# Edits to a minibinder against Rpo4

The target was DNA-directed RNA polymerase subunit Rpo4 from Candidatus Aenigmatarchaeota archaeon.

Target sequence: MNVIKEELIPDVEAKEILEKIAKEKELKYEQKNALDLLKKFVTLDPEKAKKLLEELQTIVKLRDRQKVAIVNFLPQDTDELRVVLHKEYTSFSKEEIEKILEIVKKNL

Starting binder sequence: DDDDDDDDASIRGRRLLLRFLRKAANNDPGASISVNDNGTYEFEFGGVKVILIFDKKGRLVRLEIYRTAPDASALYDLLLAYFRFLFSQ

Co-folded model of the target and the binder:
């Protein structure tokens, strides 16, 4: 079994990649549909999304998949963050939870 | 304690879900959002219509998704994936 490292990217980064390709050539039908879809759901400015992802790196317990989900869904209170973190929510301290929410809110 | 209500992700995730759908609808120039007298939410955007009914505790008791345009299959599938992510615990 050959599992090469999988890299997850936030929806905002996928949108930027497609926009960059579109500047160089006409997108294929599937790429155009994907970009149209991302435009509906990605509201966060790319510079803010990059800063958000950078600041989430300071929360050592967060896994890459959790950071991507936080950037995609932008949870703003403990109930919303619990939905995004699922069962792993209880592994975080109160201080870590509050810091994650502060990071999200200041980069909206 | 044994008397606690069962966790229901739709109760905890209601504000996140509604904000997420409102953002998507606001970014679509043909979109509509309505709330009727019984608290039913209807979103229409991108060739998809979403109907959400919550009970008095905020639990999602009914979710309906319709394609209203033939080219909306990717959006329809993505919305199903988002709902599954948000409500799976």
């Amino acid at each position: 079994m050959n599992v090469i490292k999988e890299e997850l990217i936030p929806d905002v980064e996928a949108k930027e990649i497609l926009e960059k390709i579109a500047k160089e050539k006409e997108l294929k039908y599937e790429q155009k549909n994907a970009l149209d879809l991302l435009k509906k759901f990605v509201t966060l400015d790319p510079e803010k999304a990059k800063k958000l992802l950078e600041e989430l790196q300071t929360i050592v317990k967060l896994r890459d998949r959790q950071k991507v989900a936080i950037v995609n869904f932008l949870p703003q209170d403990t109930d919303e963050l619990r939905v995004v973190l699922h069962k792993e929510y209880t592994s975080f301290s109160k201080e870590e939870i509050e810091k994650i929410l502060e990071i999200v809110k200041k980069n909206l | 304690d044994d008397d606690d209500d069962d966790d229901d992700a739709s109760i905890r995730g209601r504000r996140l879900l509604l904000r997420f759908l409102r953002k998507a609808a606001n970014n679509d120039p043909g979109a509509s959002i309505s709330v009727n007298d019984n608290g039913t939410y209807e979103f229409e955007f991108g060739g998809v219509k979403v109907i959400l009914i919550f009970d008095k505790k905020g639990r999602l008791v009914r979710l309906e998704i319709y394609r209203t345009a033939p080219d909306a299959s990717a959006l329809y599938d993505l919305l199903l994936a988002y709902f599954r992510f948000l409500f799976s615990q």

All structures and outcomes described here were predicted by computation, and none was measured.

## 1. D5E and Y82K

The candidate carrying binder edits D5E and Y82K outperformed the starting design in silico. In binder helix 3, Y82 had hydrogen-bonded to target D11 and rested against target F41 and F73. Lysine gave up F41, kept F73 and formed a salt bridge with D11, while binder K23 lost contact with target T43. Position 5, in helix 1, made no lasting target contact in either form. The new charge pair was therefore the likelier cause, although the edits were not separated. Both were carried forward, and this candidate became the reference, the best design so far.

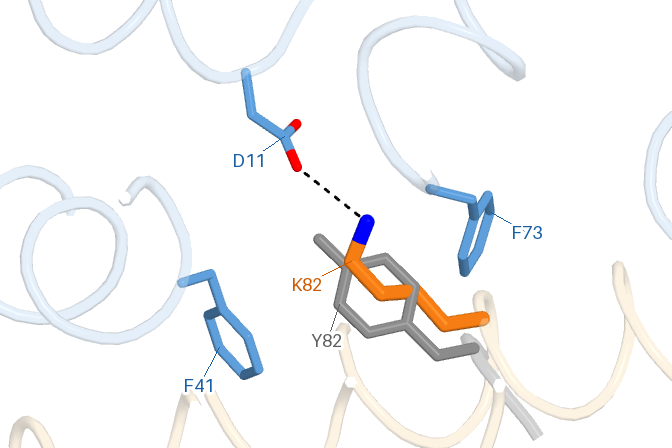
Y82K beside target D11, F41 and F73, with the old side chain in gray, the new one in orange and target residues in blue. Here and below, any dashes link polar atoms that lie close in one sampled model; the description keeps to bonds found in a majority of the models.

## 2. R19H

With R19H, the candidate scored far below the reference. From binder helix 2, R19 had formed a salt bridge with target E80, hydrogen-bonded to the backbone of target L74 and lain against target Q76. The variant could not be placed reliably on the target. Histidine is shorter and mostly uncharged, so it probably could not sustain that polar network.

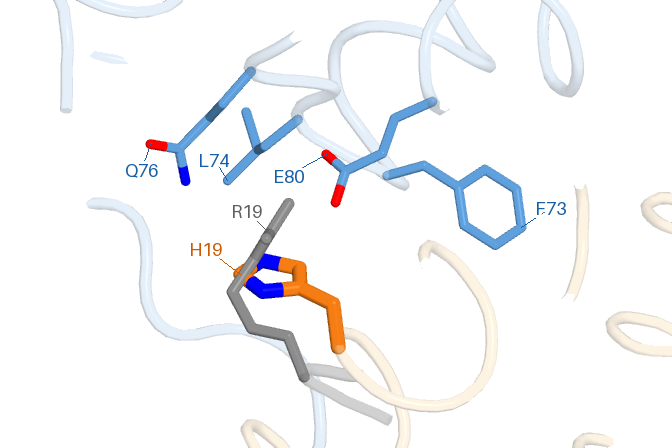
R19H with target F73, L74, Q76 and E80.

## 3. F85V

F85V was expected to hurt binding severely. Near the end of binder helix 3, F85 had packed against target A69, F73, V84 and H86, with a backbone hydrogen bond to the last. No dependable binding arrangement emerged with valine, which is hydrophobic but presumably too small to span this patch.

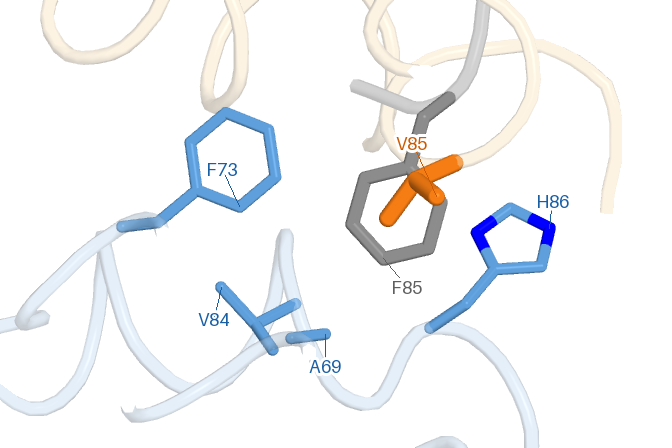
F85V with target A69, F73, V84 and H86.

## 4. F85Q

The F85Q candidate underperformed the reference in silico by a wide margin. Its position on the target was uncertain. Glutamine reaches farther than valine, but its polar amide was probably a poor substitute for an aromatic ring against the nonpolar side chains of target A69, F73 and V84.

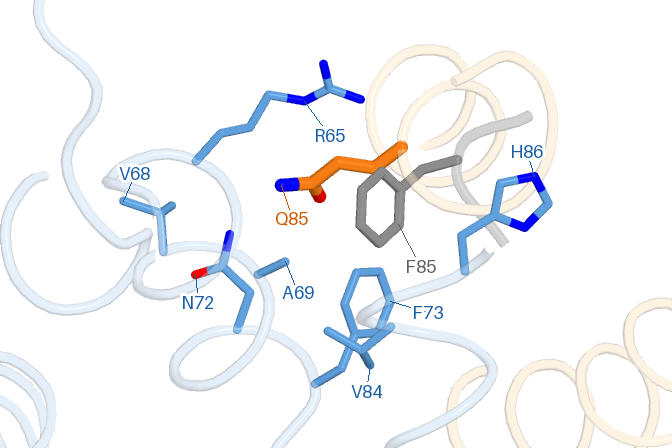
F85Q with target R65, V68, A69, N72, F73, V84 and H86.

## 5. R15I

R15I scored far below the reference. In binder helix 2, R15 had formed salt bridges with target D77 and D79, whereas the variant gave no trustworthy complex. A short, nonpolar side chain cannot pair with carboxylates, so the result suggested that this acidic stretch of the target needed a positive partner.

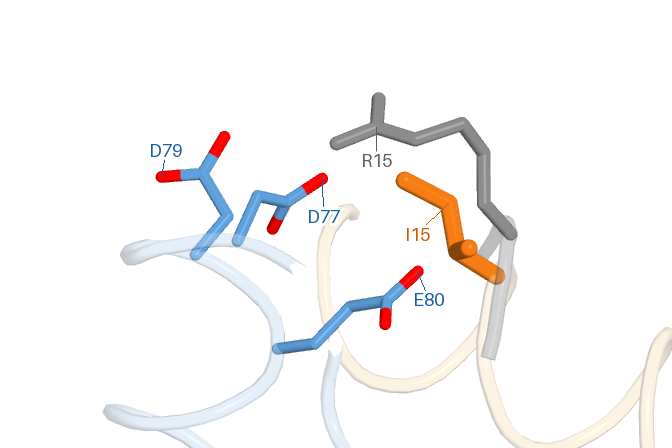
R15I, with the variant superimposed on the earlier design's pose, beside target D77, D79 and E80.

## 6. L86I

The L86I edit was expected to hurt binding. Both isomers, in binder helix 3, touched target F73 and V83. The candidate even added packing between binder L16 and target V83, and a hydrogen bond from binder R19 to the backbone of target F73. The contacts thus did not explain the decline. One possibility was that isoleucine, which branches at its β-carbon, suited the helix less well.

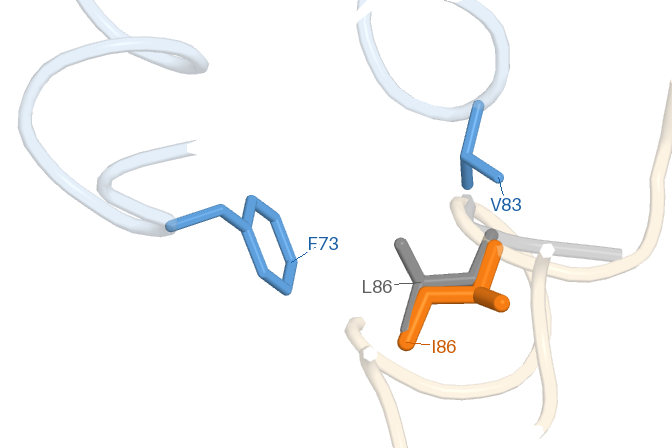
L86I with target F73 and V83.

## 7. F20D and K82L

Together, F20D and K82L greatly underperformed the reference in silico. F20, in binder helix 2, had lain against target F41 and F73, while binder K82 had paired with target D11 and touched F73. The candidate lacked a reliable binding mode. Placing a carboxylate against aromatic rings and removing a salt bridge were both plausible costs, but their shares could not be separated.

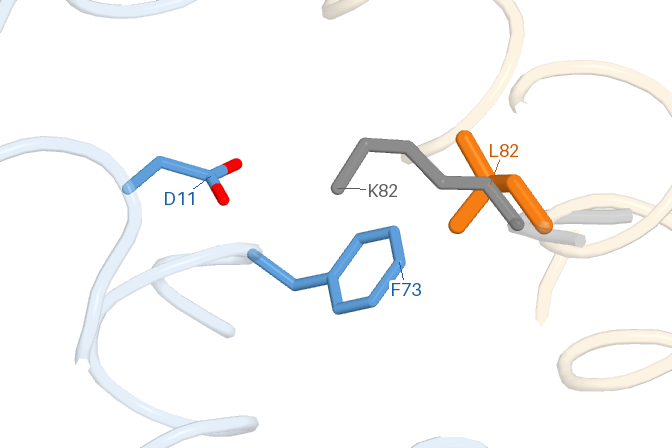
K82L, with the variant superimposed on the earlier design's pose, beside target D11 and F73.

## 8. L75E and Q89F

The candidate combining L75E and Q89F scored far below the reference. L75, in binder helix 3, had packed against target L37 and F41. The binder's terminal Q89 had rested on target H86 and hydrogen-bonded to it and to the backbone of target V83. The new complex was too uncertain to inspect. Either the charge introduced at a hydrophobic patch or the loss of the hydrogen-bonding amide could have been responsible.

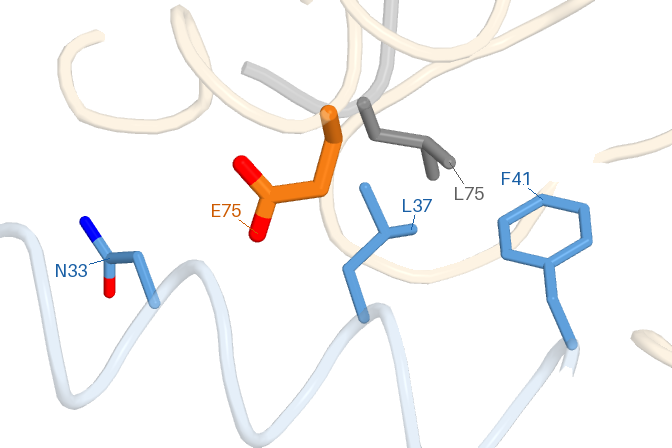
L75E with target N33, L37 and F41.

## 9. L75A

L75A underperformed the reference in silico. Alanine touched target N33 instead of L37 and F41, and other contacts shifted. Binder F45 gained target K40 and F41, and binder D71 gained target Y29, but binder N27, L78 and L86 lost their packing against target K40, F41 and V83, respectively. The smaller side chain appeared to let the binder settle into a less favorable fit.

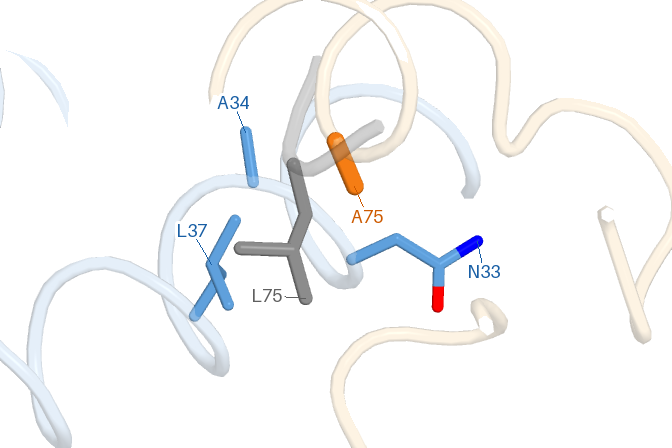
L75A, with the old binder superimposed on the new pose, beside target N33, A34 and L37.

## 10. A24L

A24L was expected to hurt binding greatly. The methyl group of A24, in binder helix 2, had sat against target F41, and with leucine the binder could not be positioned with confidence. The space beside the ring was probably too tight for a larger side chain, even a hydrophobic one.

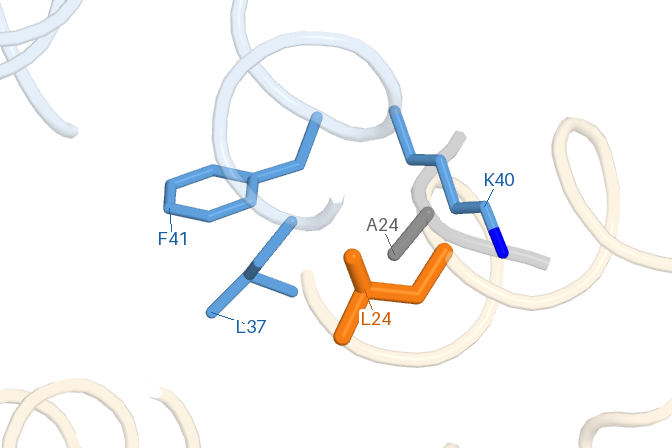
A24L with target L37, K40 and F41.

## 11. R19K and L86V

Pairing R19K with L86V gave a candidate that scored far below the reference. Binder K19 kept the salt bridge to target E80 but lost the hydrogen bond to target L74 and the contact with target Q76. Binder V86 retained target F73 but no longer reached V83. New contacts from binder R15 to target E80 and from binder L16 to target V83 did not compensate. Arginine's branched guanidinium group may have supplied more than charge, although the shorter residue at position 86 could also have caused the drop.

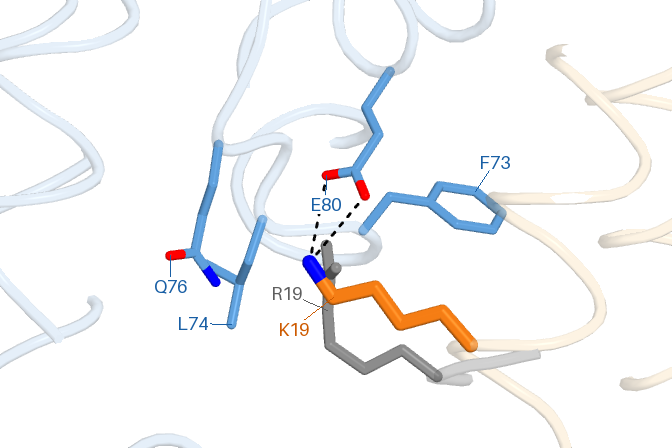
R19K with target F73, L74, Q76 and E80.

## 12. F85Y

The F85Y candidate scored below the reference. Tyrosine kept target A69 and V84, reached target R65 and hydrogen-bonded to the V84 backbone, but lost target F73 and H86. Elsewhere, binder R15 exchanged target D79 for E80, and binder L16 gained target V83. Accommodating the hydroxyl probably displaced the ring. The penalty was milder than with valine or glutamine, consistent with a preference for an aromatic residue.

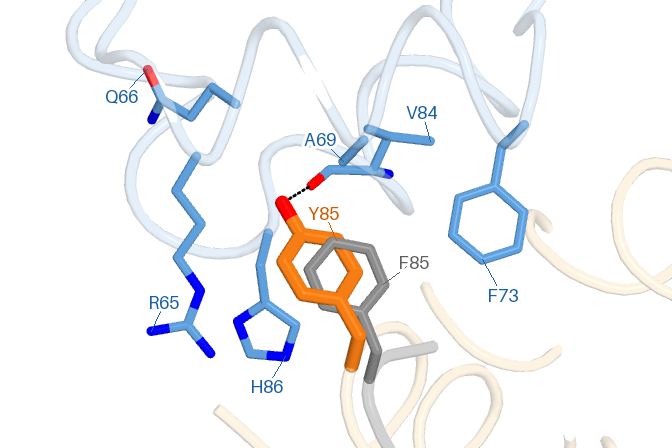
F85Y with target R65, Q66, A69, F73, V84 and H86.

## 13. D4E and R19T

In combination, D4E and R19T were expected to hurt binding severely. D4, in binder helix 1, had no persistent target contact, whereas binder R19 had engaged target L74, Q76 and E80. No credible placement was found for the candidate. Threonine's lack of reach and charge was the likelier cause, in keeping with R19H, although D4E was not tested alone.

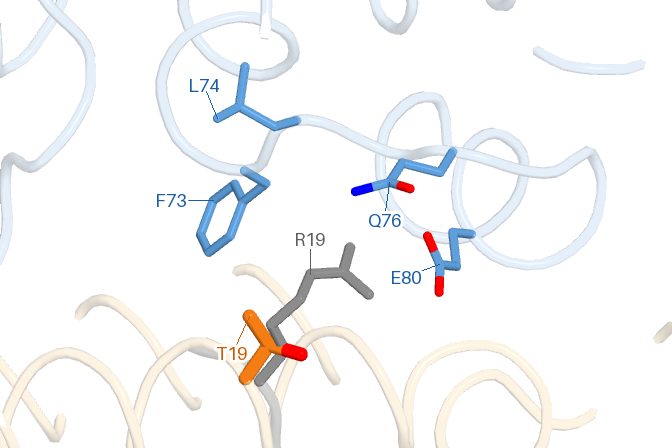
R19T with target F73, L74, Q76 and E80.

## 14. E5Q and L16I

With E5Q and L16I, the candidate underperformed heavily in silico. Binder E5 had not steadily engaged the target, but L16, in binder helix 2, had packed against target F73 and E80. The variant's binding geometry was unresolved. Moving the branch point toward the backbone may have spoiled a close fit at position 16, though an effect of the lost charge at position 5 could not be excluded.

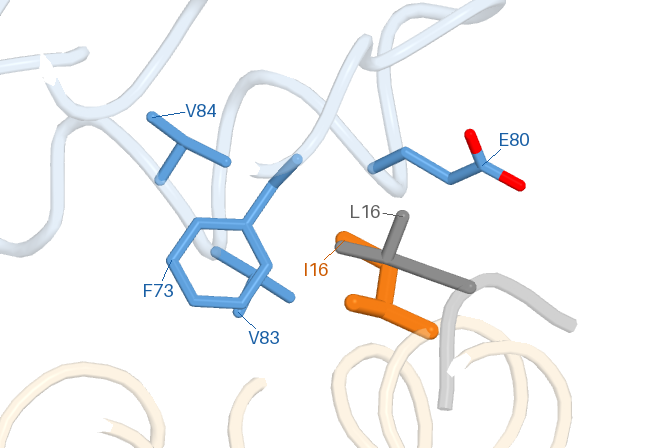
L16I with target F73, E80, V83 and V84.

## 15. L78F

The L78F candidate scored far above the reference. In binder helix 3, L78 had contacted target L37 and F41, and phenylalanine kept both while extending to target D11. Binder K23 gained target F41 and T43, and binder A24 gained target K40, although binder L75 lost target L37. The broad ring probably filled this largely hydrophobic site more completely and helped seat helix 2. This candidate became the reference, carrying L78F forward with D5E and Y82K.

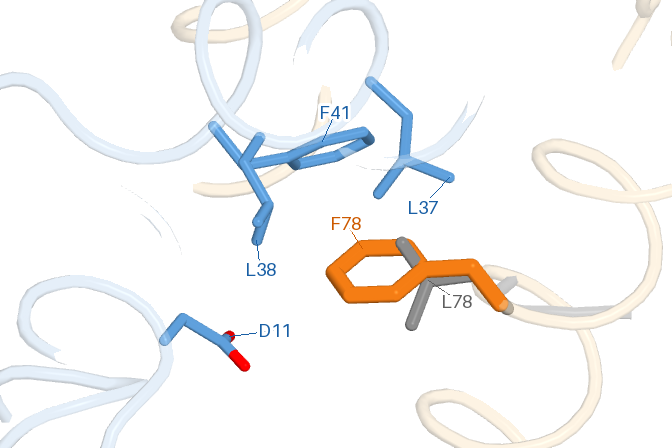
L78F with target D11, L37, L38 and F41.

## 16. F20L and F85A

F20L with F85A underperformed the new reference in silico by a large margin. Binder L20 kept target F41 but lost F73. Binder A85 retained target F73 and the backbone hydrogen bond to target H86, but no longer packed against A69, V84 or H86. Binder R19 also lost target Q76. Removing both rings presumably thinned the hydrophobic center of the interface, with neither edit's share isolated.

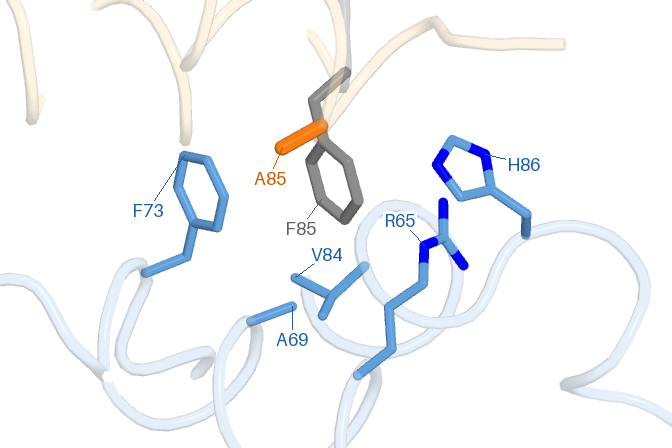
F85A with target R65, A69, F73, V84 and H86.

## 17. F45L

F45L was expected to hurt binding. From binder strand 2, F45 had reached target F41, whereas leucine made no sustained target contact. Added packing between binder D28 and target K40 did not offset the change. The length of the ring was probably needed to reach the target from this strand.

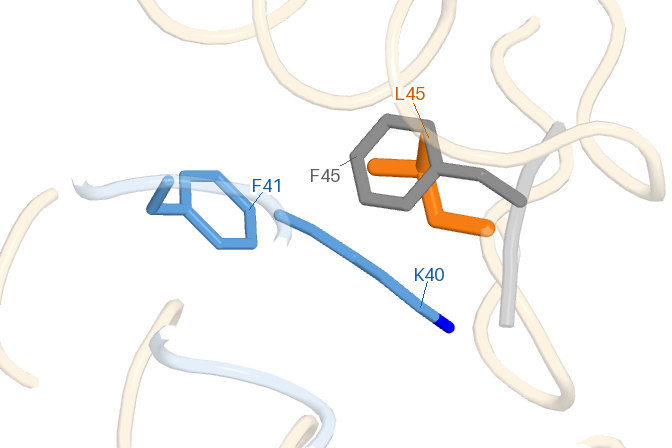
F45L with target K40 and F41.

## 18. L16K and Q89D

The candidate bearing L16K and Q89D scored far below the reference. Binder L16 had rested against target F73 and E80, and binder Q89 against target H86. The edited binder yielded no convincing complex. Lysine might in principle pair with E80, but burying its charge beside F73 was probably costly. As with L16I, leucine's shape may have mattered, although the accompanying edit again prevented firm attribution.

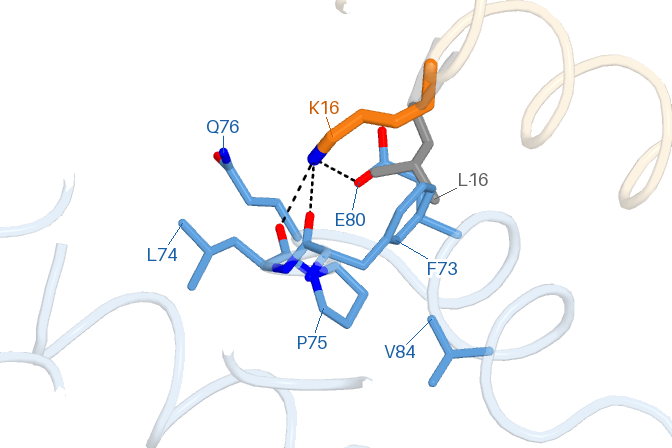
L16K with target F73, L74, P75, Q76, E80 and V84.

## 19. G46L and F85A

G46L and F85A together strongly underperformed the reference in silico. Binder loop residue G46 had only grazed target K40, and leucine packed against it, but alanine at binder position 85 lost all steady target contact. Binder L16 and L75 gained target V83 and L37, respectively, while binder R19, K23 and A24 lost target Q76, T43 and K40. Loss of the ring was the likelier cause, given the single edits at position 85, and the effect of G46L alone remained unknown.

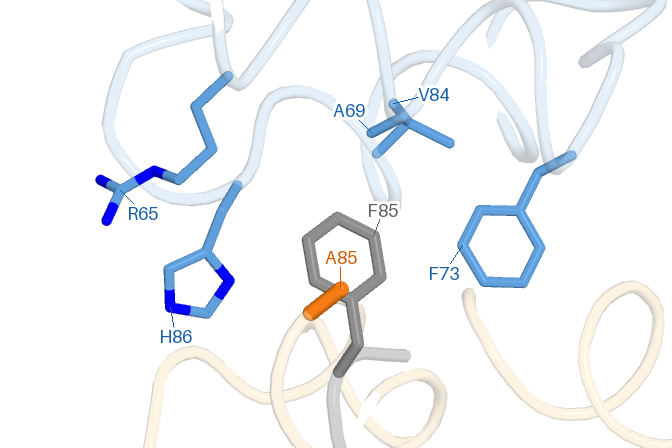
F85A with target R65, A69, F73, V84 and H86.

## Final design and predicted preferences

Candidate 15 was the best overall. It carried D5E, Y82K and L78F, scored far above the starting design and had a confidently predicted interface.

Final binder sequence: DDDDEDDDASIRGRRLLLRFLRKAANNDPGASISVNDNGTYEFEFGGVKVILIFDKKGRLVRLEIYRTAPDASALYDFLLAKFRFLFSQ

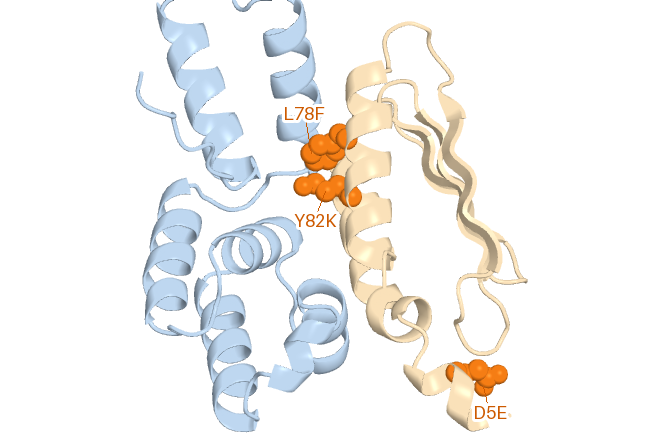
The whole final complex, with the target in pale blue, the binder in pale orange and the side chains that differ from the start as orange spheres.

The predictions favored a binder that covered target F41 and F73 with closely fitted hydrophobic side chains. Phenylalanine was preferred at binder position 78 against target L37 and F41, at 45 against target F41, and at 85 against target A69, F73, V84 and H86. Leucine was preferred at binder positions 75 and 86, and a small alanine at 24. Keeping binder L16 and F20 was also supported, though only by paired edits.

Around this center, the predictions favored positive side chains opposite the target's acidic residues: binder R15 near target D77, D79 and E80, binder R19 linking target E80 to the L74 backbone, and probably binder K82 at target D11. They argued against replacing either arginine, shrinking the aromatic residues, adding a hydroxyl at binder position 85 or adding bulk at 24. They also disfavored β-branching at 86 and, less certainly, β-branching at 16 and charged side chains at 16, 20 and 75.